Designing a minibinder against ribosome-binding factor A

A lone phenylalanine, projecting from a target helix, was the most distinctive residue of this binding site. The target was ribosome-binding factor A from an unclassified Candidatus Omnitrophota bacterium, possibly a single domain of it. Nothing here was measured; every structure and outcome was predicted.

Target sequence: MGRIDRVNQEVKKEVSRVIFQELSDPRLSLVTITSVDVSRDLRNAKIKFSVLGEEKQIQAAQNALNSARGLIRKFVGKNVRMRYTPEINFEYDQSLASSARIDQTLQEIDDERQEDHSGNKEE

Starting binder, 72 residues: DRYIEYLLRRFARDPEIRRKLLELRRAARRARASERMQRRIAHFILYALEMGGRRAVLKMIDAIIREVRSLQ

Computed backbone of the complex, before any changes:
Amino acid sequence: MGRIDRVNQEVKKEVSRVIFQELSDPRLSLVTITSVDVSRDLRNAKIKFSVLGEEKQIQAAQNALNSARGLIRKFVGKNVRMRYTPEINFEYDQSLASSARIDQTLQEIDDERQEDHSGNKEE
Amino acid sequence: DRYIEYLLRRFARDPEIRRKLLELRRAARRARASERMQRRIAHFILYALEMGGRRAVLKMIDAIIREVRSLQ
């Protein structure tokens, strides 16, 4: 695991923490951070987010994140050890990228869909 | 309901989370939430558990209930 991958994870955790614990803006209550991509020179961070809702909720969350960008950057600089604190840019992520554990859980639920329909065929 | 039923089983030992999940199930039924929407709801709750534990799960369920009710 390279240094930039560790930085990406640390930034993701801190941004998520700030949203859950430090910000009270209701437009952010249904936001999840799906990925962080910090540039190798540490000057820029692209942070993708997802929102439970439609276009109106997505746009409200985008606006709230943009308004909080300076405060979020301050927490990142304070709590994540890096040579530079990157400029932060938030981008909506339609794909809802998730951890392997969550993906596995959802797949197991998806597979239950066929449990009562002749799916237990015996040889 | 299979996604919310999974969550009810996952949190069977936490009465407070269970009560909120039952409230969520009721709200989702009244709003006629699609299976796709219910899957997204489960994703957000599991994400909250992973990133912020029990307290984050409680906050996330409350926020989702409010959003689902606004669909009426």
């Amino acid at each position: 695991m390279g240094r930039i991958d560790r930085v990406n994870q640390e930034v993701k955790k801190e941004v998520s923490r700030v949203i859950f614990q430090e910000l009270s803006d209701p437009r952010l209550s249904l936001v999840t951070i799906t990925s962080v991509d910090v540039s190798r020179d540490l000057r820029n961070a692209k942070i993708k987010f997802s929102v439970l809702g439609e276009e109106k909720q997505i746009q409200a969350a985008q606006n709230a994140l943009n308004s909080a960008r300076g405060l979020i950057r301050k927490f990142v600089g304070k709590n994540v050890r890096m040579r530079y604190t990157p400029e932060i840019n938030f981008e909506y992520d339609q794909s809802l990228a998730s951890s392997a554990r969550i993906d596995q859980t959802l797949q197991e639920i998806d597979d239950e869909r066929q449990e009562d329909h002749s799916g237990n065929k015996e040889e | 309901d299979r996604y919310i039923e999974y969550l009810l089983r996952r949190f069977a030992r936490d009465p407070e989370i269970r009560r909120k999940l039952l409230e969520l199930r009721r709200a989702a039924r009244r709003a006629r939430a699609s299976e796709r929407m219910q899957r997204r709801i489960a994703h957000f709750i599991l994400y909250a558990l992973e990133m912020g534990g029990r307290r984050a799960v409680l906050k996330m369920i409350d926020a989702i209930i409010r959003e689902v009710r606004s669909l009426q």

That phenylalanine, Phe20, met binder helices 3 and 4, which also covered the target's loop residues Leu30 and Leu52. Binder helices 1 and 3 lay against another target helix, bearing Ile102, Thr105, Leu106, Ile109 and Asp110. Each variant was made from the running best, initially the starting binder, and compared with it.

1. In the Phe44Tyr variant, predicted recognition of the target was intact. Phe44, in binder helix 3, had rested against target Leu30, Thr32, Val51 and Leu52. Tyrosine exchanged Leu30 for target Leu96 and formed hydrogen bonds to target Ser50 and the backbone of Val51 and Leu52. These bonds may only have repaid the cost of taking a hydroxyl out of water. The mutation was not kept.

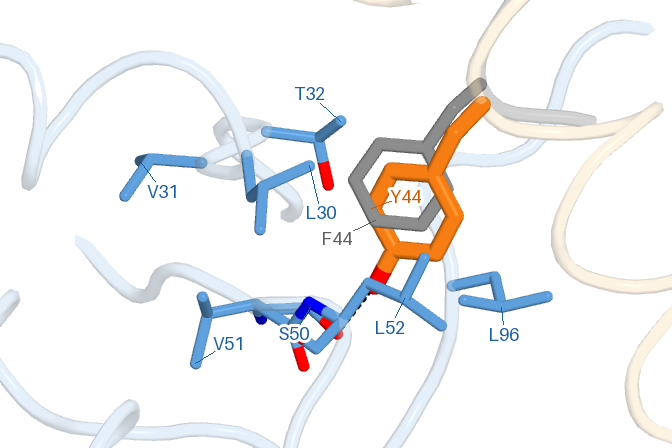
Phe44Tyr is shown with the old side chain gray, the new one orange, and target residues including Thr32, Ser50 and Leu52 blue. In every panel, a dashed line is a polar contact in that particular model; the text follows the consensus of the predictions, so the two can differ.

2. With Glu50Met and Ile64Asp applied, binding was predicted to be reduced. Glu50 in binder helix 3 had hydrogen-bonded to target Ser99, and Ile64 in helix 4 had touched target Leu52. The variant could not be placed reliably. Losing a polar bond or putting a charge beside leucine could each have hurt, and both mutations were dropped.

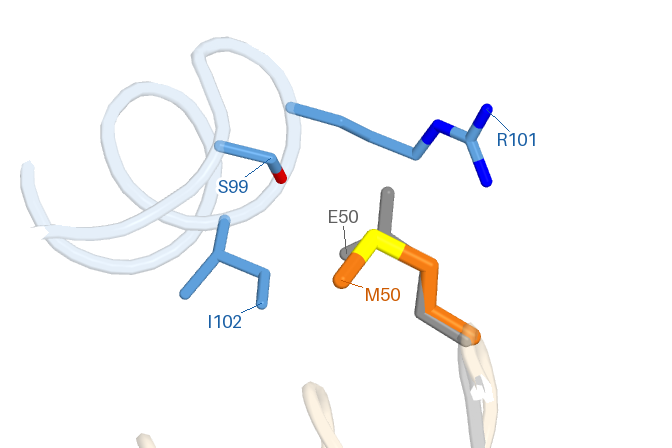
Glu50Met is shown near target Ser99, Arg101 and Ile102, with the variant laid onto the earlier pose.

3. Modelled binding after Tyr3Val and Arg40Trp was weaker. Tyr3 in binder helix 1 had touched target Ile109 and hydrogen-bonded to Asp110, while Arg40 in helix 3 had bonded to the target's Val51 backbone and leaned on Leu52. The new arrangement was uncertain, so the loss of those bonds was only a possible cause. The starting binder remained the running best.

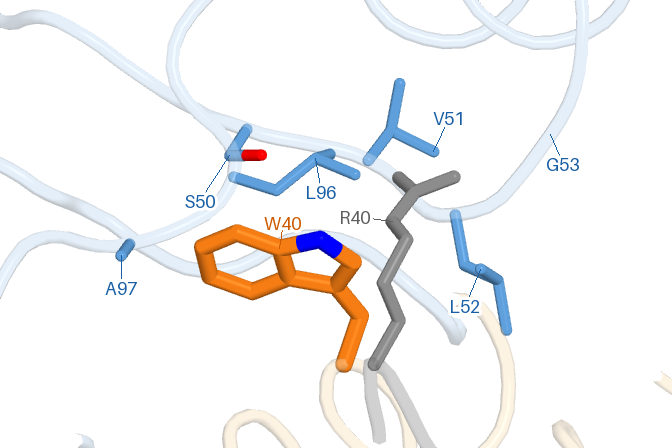
Arg40Trp is shown with target Ser50, Val51, Leu52 and Leu96.

4. In the variant with Glu5Arg and Ala33Val, computed recognition was about the same. Neither binder position, in helix 1 and a loop respectively, had made lasting contact with the target. Arg5 only grazed target Lys121 and Val33 stayed clear, consistent with positions outside the main interface. Neither mutation was retained.

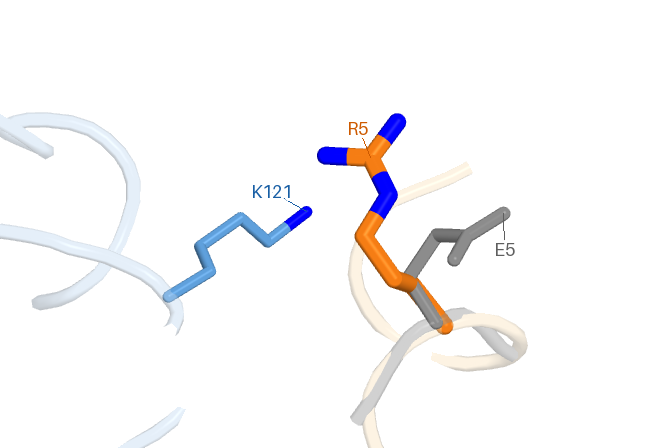
Glu5Arg is shown with target Lys121.

5. With Glu67Tyr applied, predicted binding was enhanced. Glu67 in binder helix 4 had lain against target Leu30 and Gln57. Tyrosine kept both and also reached Leu52 and Gly53. A broad ring probably suited this leucine-lined patch better than a carboxylate, which prefers water. This variant became the running best.

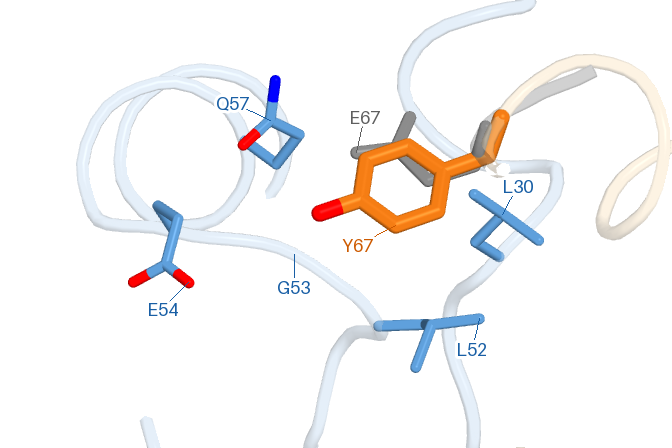
Glu67Tyr is shown among target Leu30, Leu52, Gly53 and Gln57.

6. Binding after Met51Arg and Ile64Val was computed to be weaker. Met51 in binder helix 3 had lain along target Lys12, Lys13 and Ser16, whereas arginine brought its positive charge close to that of Lys12. Binder Val64 still touched target Leu52. Repulsion was a plausible cause, although the mutations were not tested apart, and both were discarded.

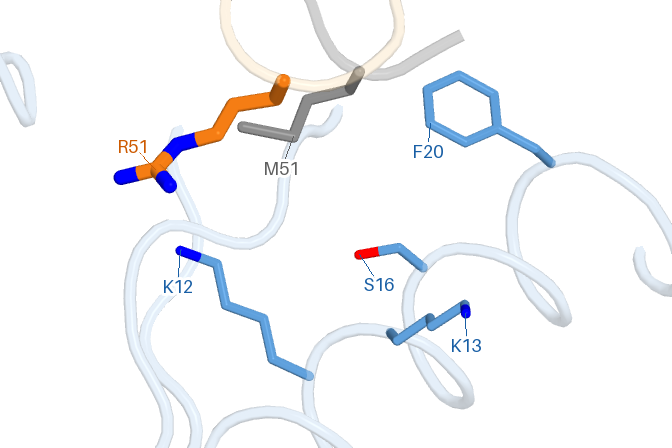
Met51Arg is shown beside target Lys12, Lys13, Ser16 and Phe20.

7. In the Ile64Leu variant, predicted recognition was poorer. This side chain in binder helix 4 shifted from target Leu52 to Leu30, and binder Phe44 lost touch with target Ser50. Since the isomers share size and hydrophobic character, the position of the branch probably mattered. Isoleucine stayed.

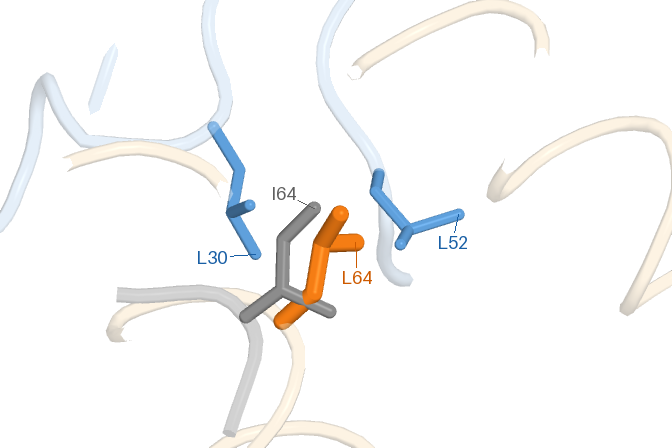
Ile64Leu is shown with target Leu30 and Leu52.

8. With Ala42Trp and Tyr67His applied, expected binding was reduced. Ala42 in binder helix 3 had only brushed target Leu106, while binder Tyr67 had covered the leucine patch. No dependable model of the complex emerged. Tryptophan may have been too bulky, or histidine too small and polar, and the pair was set aside.

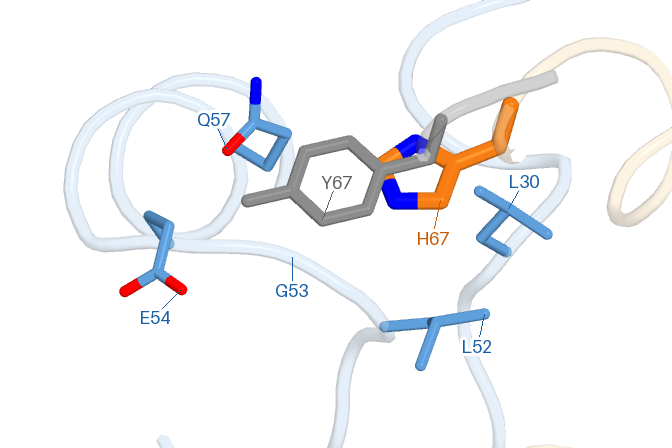
Tyr67His is shown with target Leu30, Leu52, Gly53 and Gln57.

9. Predicted binding after Glu5Arg and Met37Phe was stronger. Phe37 in binder helix 3 met target Leu52, as methionine had, and binder position 5 went from no steady contact to skimming target Asp116. Binder Ala48 and Met60 gained contact with target Phe20 and Leu30, respectively. Glu5Arg had been part of a neutral pair earlier, which hinted at a benefit from the rigid ring without isolating it. Both mutations entered the running best.

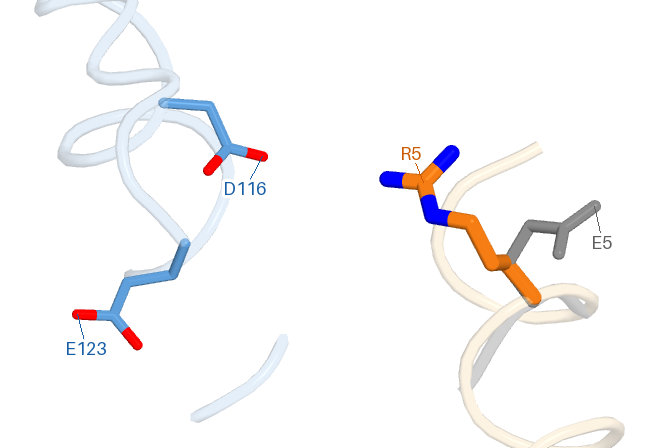
Glu5Arg is shown with target Asp116 and Glu123.

10. In the variant with Tyr47Phe and Tyr67Phe, modelled recognition was far poorer. Tyr47 in binder helix 3 had hydrogen-bonded to target Ser16 and the Ile33 backbone. Phenylalanine lost those bonds and the contact with target Phe20, although it stayed on Thr32 and Ile33 and reached Lys12 and Ile102. Binder Phe67 kept all of tyrosine's partners. The hydroxyl at position 47 therefore seemed the likelier loss, but the pairing left this unproven. Both tyrosines were retained.

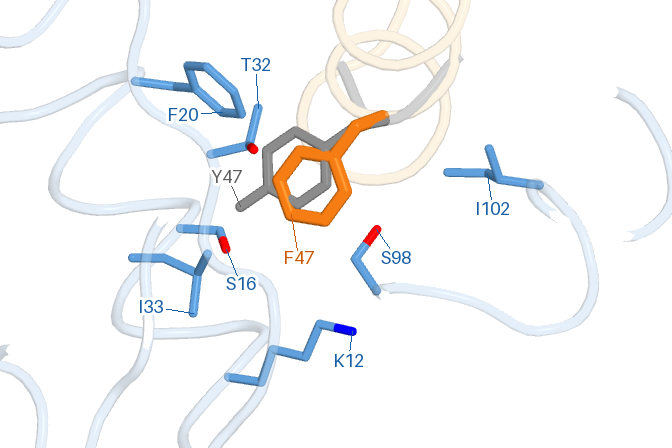
Tyr47Phe is shown among target Ser16, Phe20, Thr32 and Ile33.

11. With His43Tyr applied, binding was predicted to be maintained. His43 in binder helix 3 had nestled against target Ser98, Ile102 and Leu106. Tyrosine held these and added Thr32, while binder Arg40 lost target Leu96. The site apparently accepted either ring, and the running best did not change.

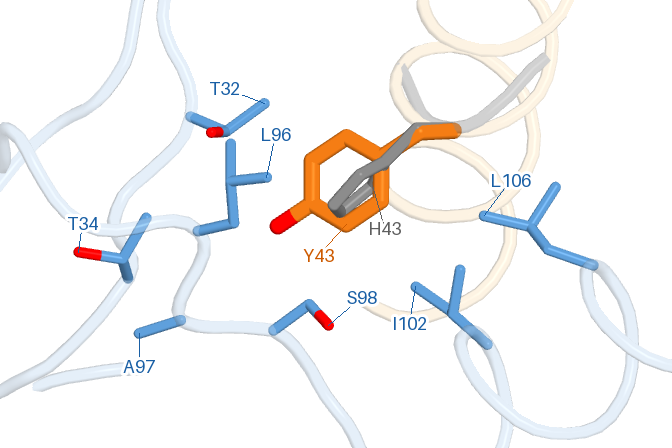
His43Tyr is shown with target Thr32, Ser98, Ile102 and Leu106.

12. Computed binding after Arg2Lys and Phe44Asp was far stronger. In binder helix 1, Lys2 still touched target Ile109 but gave up arginine's packing and backbone hydrogen bond with Asp110. In helix 3, Asp44 scarcely reached target Thr32 and Leu52, where phenylalanine had packed broadly. Contacts were lost, so they did not explain the gain, and neither mutation could be credited alone. Both were carried forward.

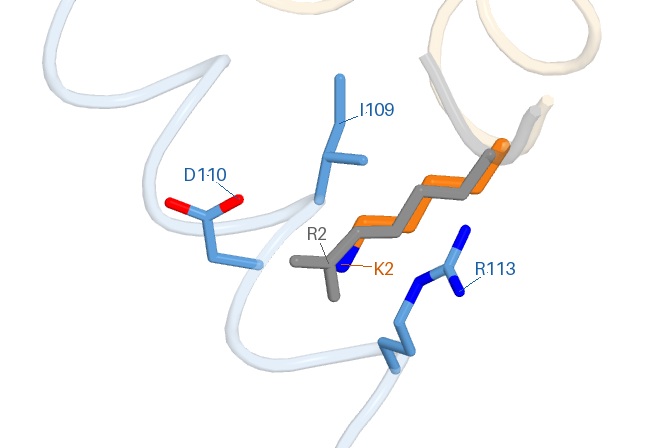
Arg2Lys is shown near target Ile109, Asp110 and Arg113.

13. In the Tyr67Gln variant, predicted recognition was far poorer. Glutamine in binder helix 4 still touched target Leu30 and Leu52 but no longer reached Gly53 or Gln57. A flexible, polar amide probably could not cover the patch as the flat ring had. The mutation was rejected.

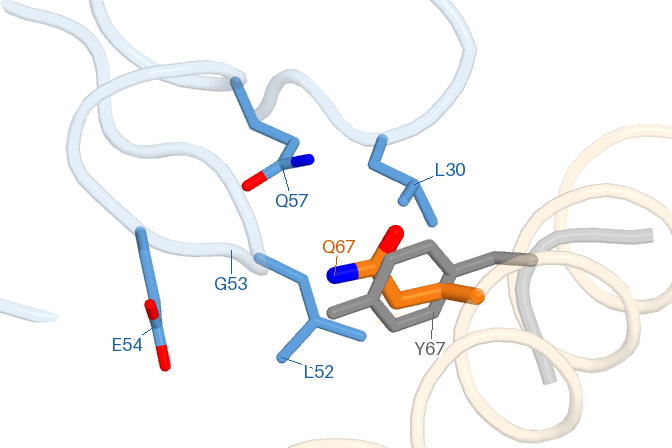
Tyr67Gln is shown beside target Leu30, Leu52, Gly53 and Gln57.

14. With Tyr67Ser applied, modelled binding was greatly reduced. Serine made only glancing contact with target Leu30 and lost Leu52, Gly53 and Gln57. A hydroxyl on a short side chain was evidently no substitute, which again suggested a need for reach and surface area. The binder kept Tyr67.

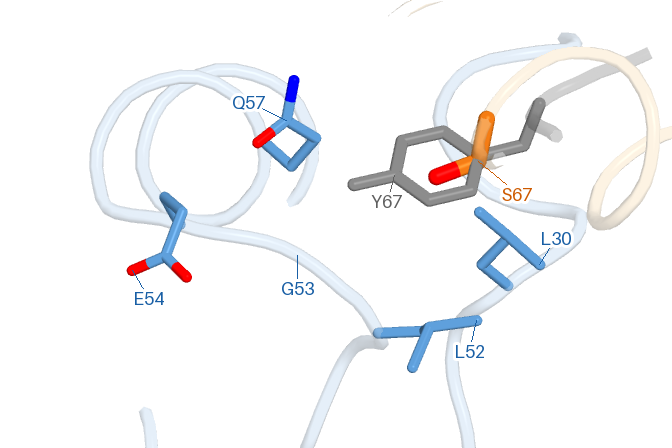
Tyr67Ser is shown near target Leu30, Leu52, Gly53 and Gln57.

15. Expected binding after Arg39Lys was about the same. Either side chain, in binder helix 3, lay against target Leu106 and formed a salt bridge with Asp110. A long aliphatic stem with a positive tip seemed sufficient. Arginine remained in the running best.

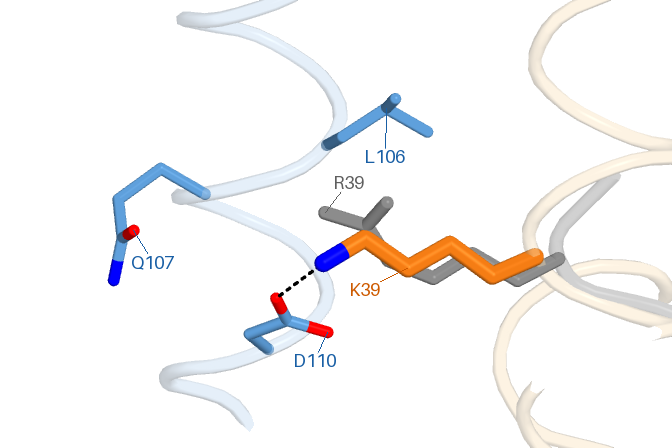
Arg39Lys is shown with target Leu106, Gln107 and Asp110.

16. In the variant with Tyr3Leu and Glu50Lys, computed recognition was poorer. Binder Leu3 lost tyrosine's hold on target Ile109 and Asp110. Binder Glu50 had hydrogen-bonded to target Ser99 and paired with Arg101, whereas lysine merely grazed target Lys13. The salt bridge from binder Arg39 to Asp110 also disappeared. Either mutation could have loosened the grip along this target helix, and neither was kept.

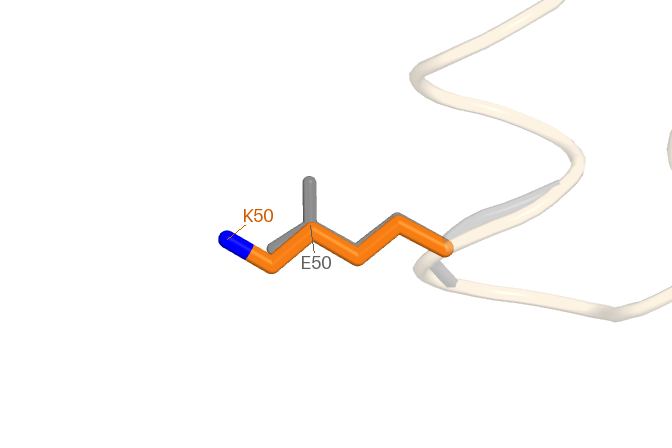
Glu50Lys is shown with the old binder laid onto the new pose and no target residue close enough to draw.

17. Binding after Arg39His and Ala56Leu was predicted to be far weaker. Binder His39 kept target Leu106 but lost the salt bridge to Asp110. Leu56 in binder helix 4 touched target Phe20 as alanine had, but binder Tyr47 and Ala48 lost contact with that ring. The missing charge, crowding around Phe20, or both may have been responsible. The running best stood.

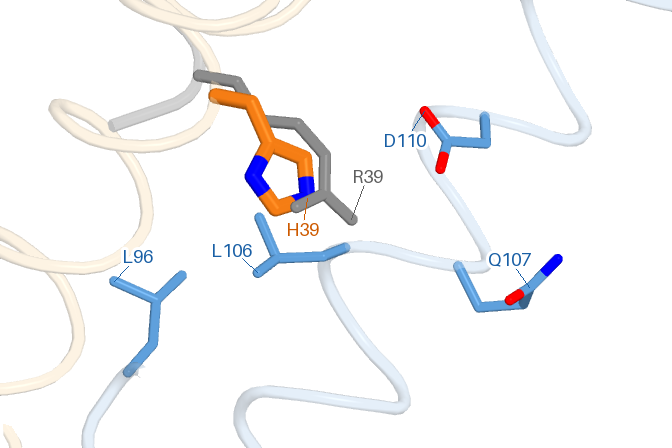
Arg39His is shown with target Leu96, Leu106, Gln107 and Asp110.

The best design overall was variant 12, which carried Arg2Lys, Glu5Arg, Met37Phe, Phe44Asp and Glu67Tyr. Its interface was modelled with confidence, and its predicted binding was far better than that of the starting binder.

Final sequence: DKYIRYLLRRFARDPEIRRKLLELRRAARRARASERFQRRIAHDILYALEMGGRRAVLKMIDAIIRYVRSLQ

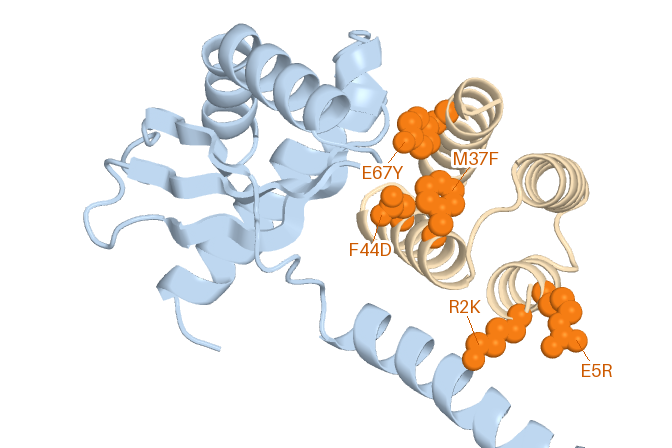
The final complex is shown with the target pale blue, the binder pale orange, and side chains that differ from the start as orange spheres.

The predictions favored a binder that covered the target's Leu30 and Leu52 patch with tyrosine at position 67, ahead of glutamate, glutamine or serine, and with isoleucine rather than leucine at 64. Single mutations supported these preferences. Along the target helix from Arg101 to Asp110, the binder could use histidine or tyrosine at 43 and arginine or lysine at 39.

Less certainly, because the evidence came from pairs, the predictions favored binder Tyr47 bonding to target Ser16 and Ile33, binder Tyr3 beside target Asp110, an acid at 50 facing target Arg101, uncharged methionine at 51 and small alanine at 56. Binder Phe37, Lys2 and Asp44 arrived in favorable pairs, and a ring at 44 appeared dispensable despite its broad contacts. The changes to avoid were smaller polar residues at 67 and, more tentatively, positive charge at 50 or 51, an acid at 64, loss of charge at 39, and added bulk beside the target's Phe20.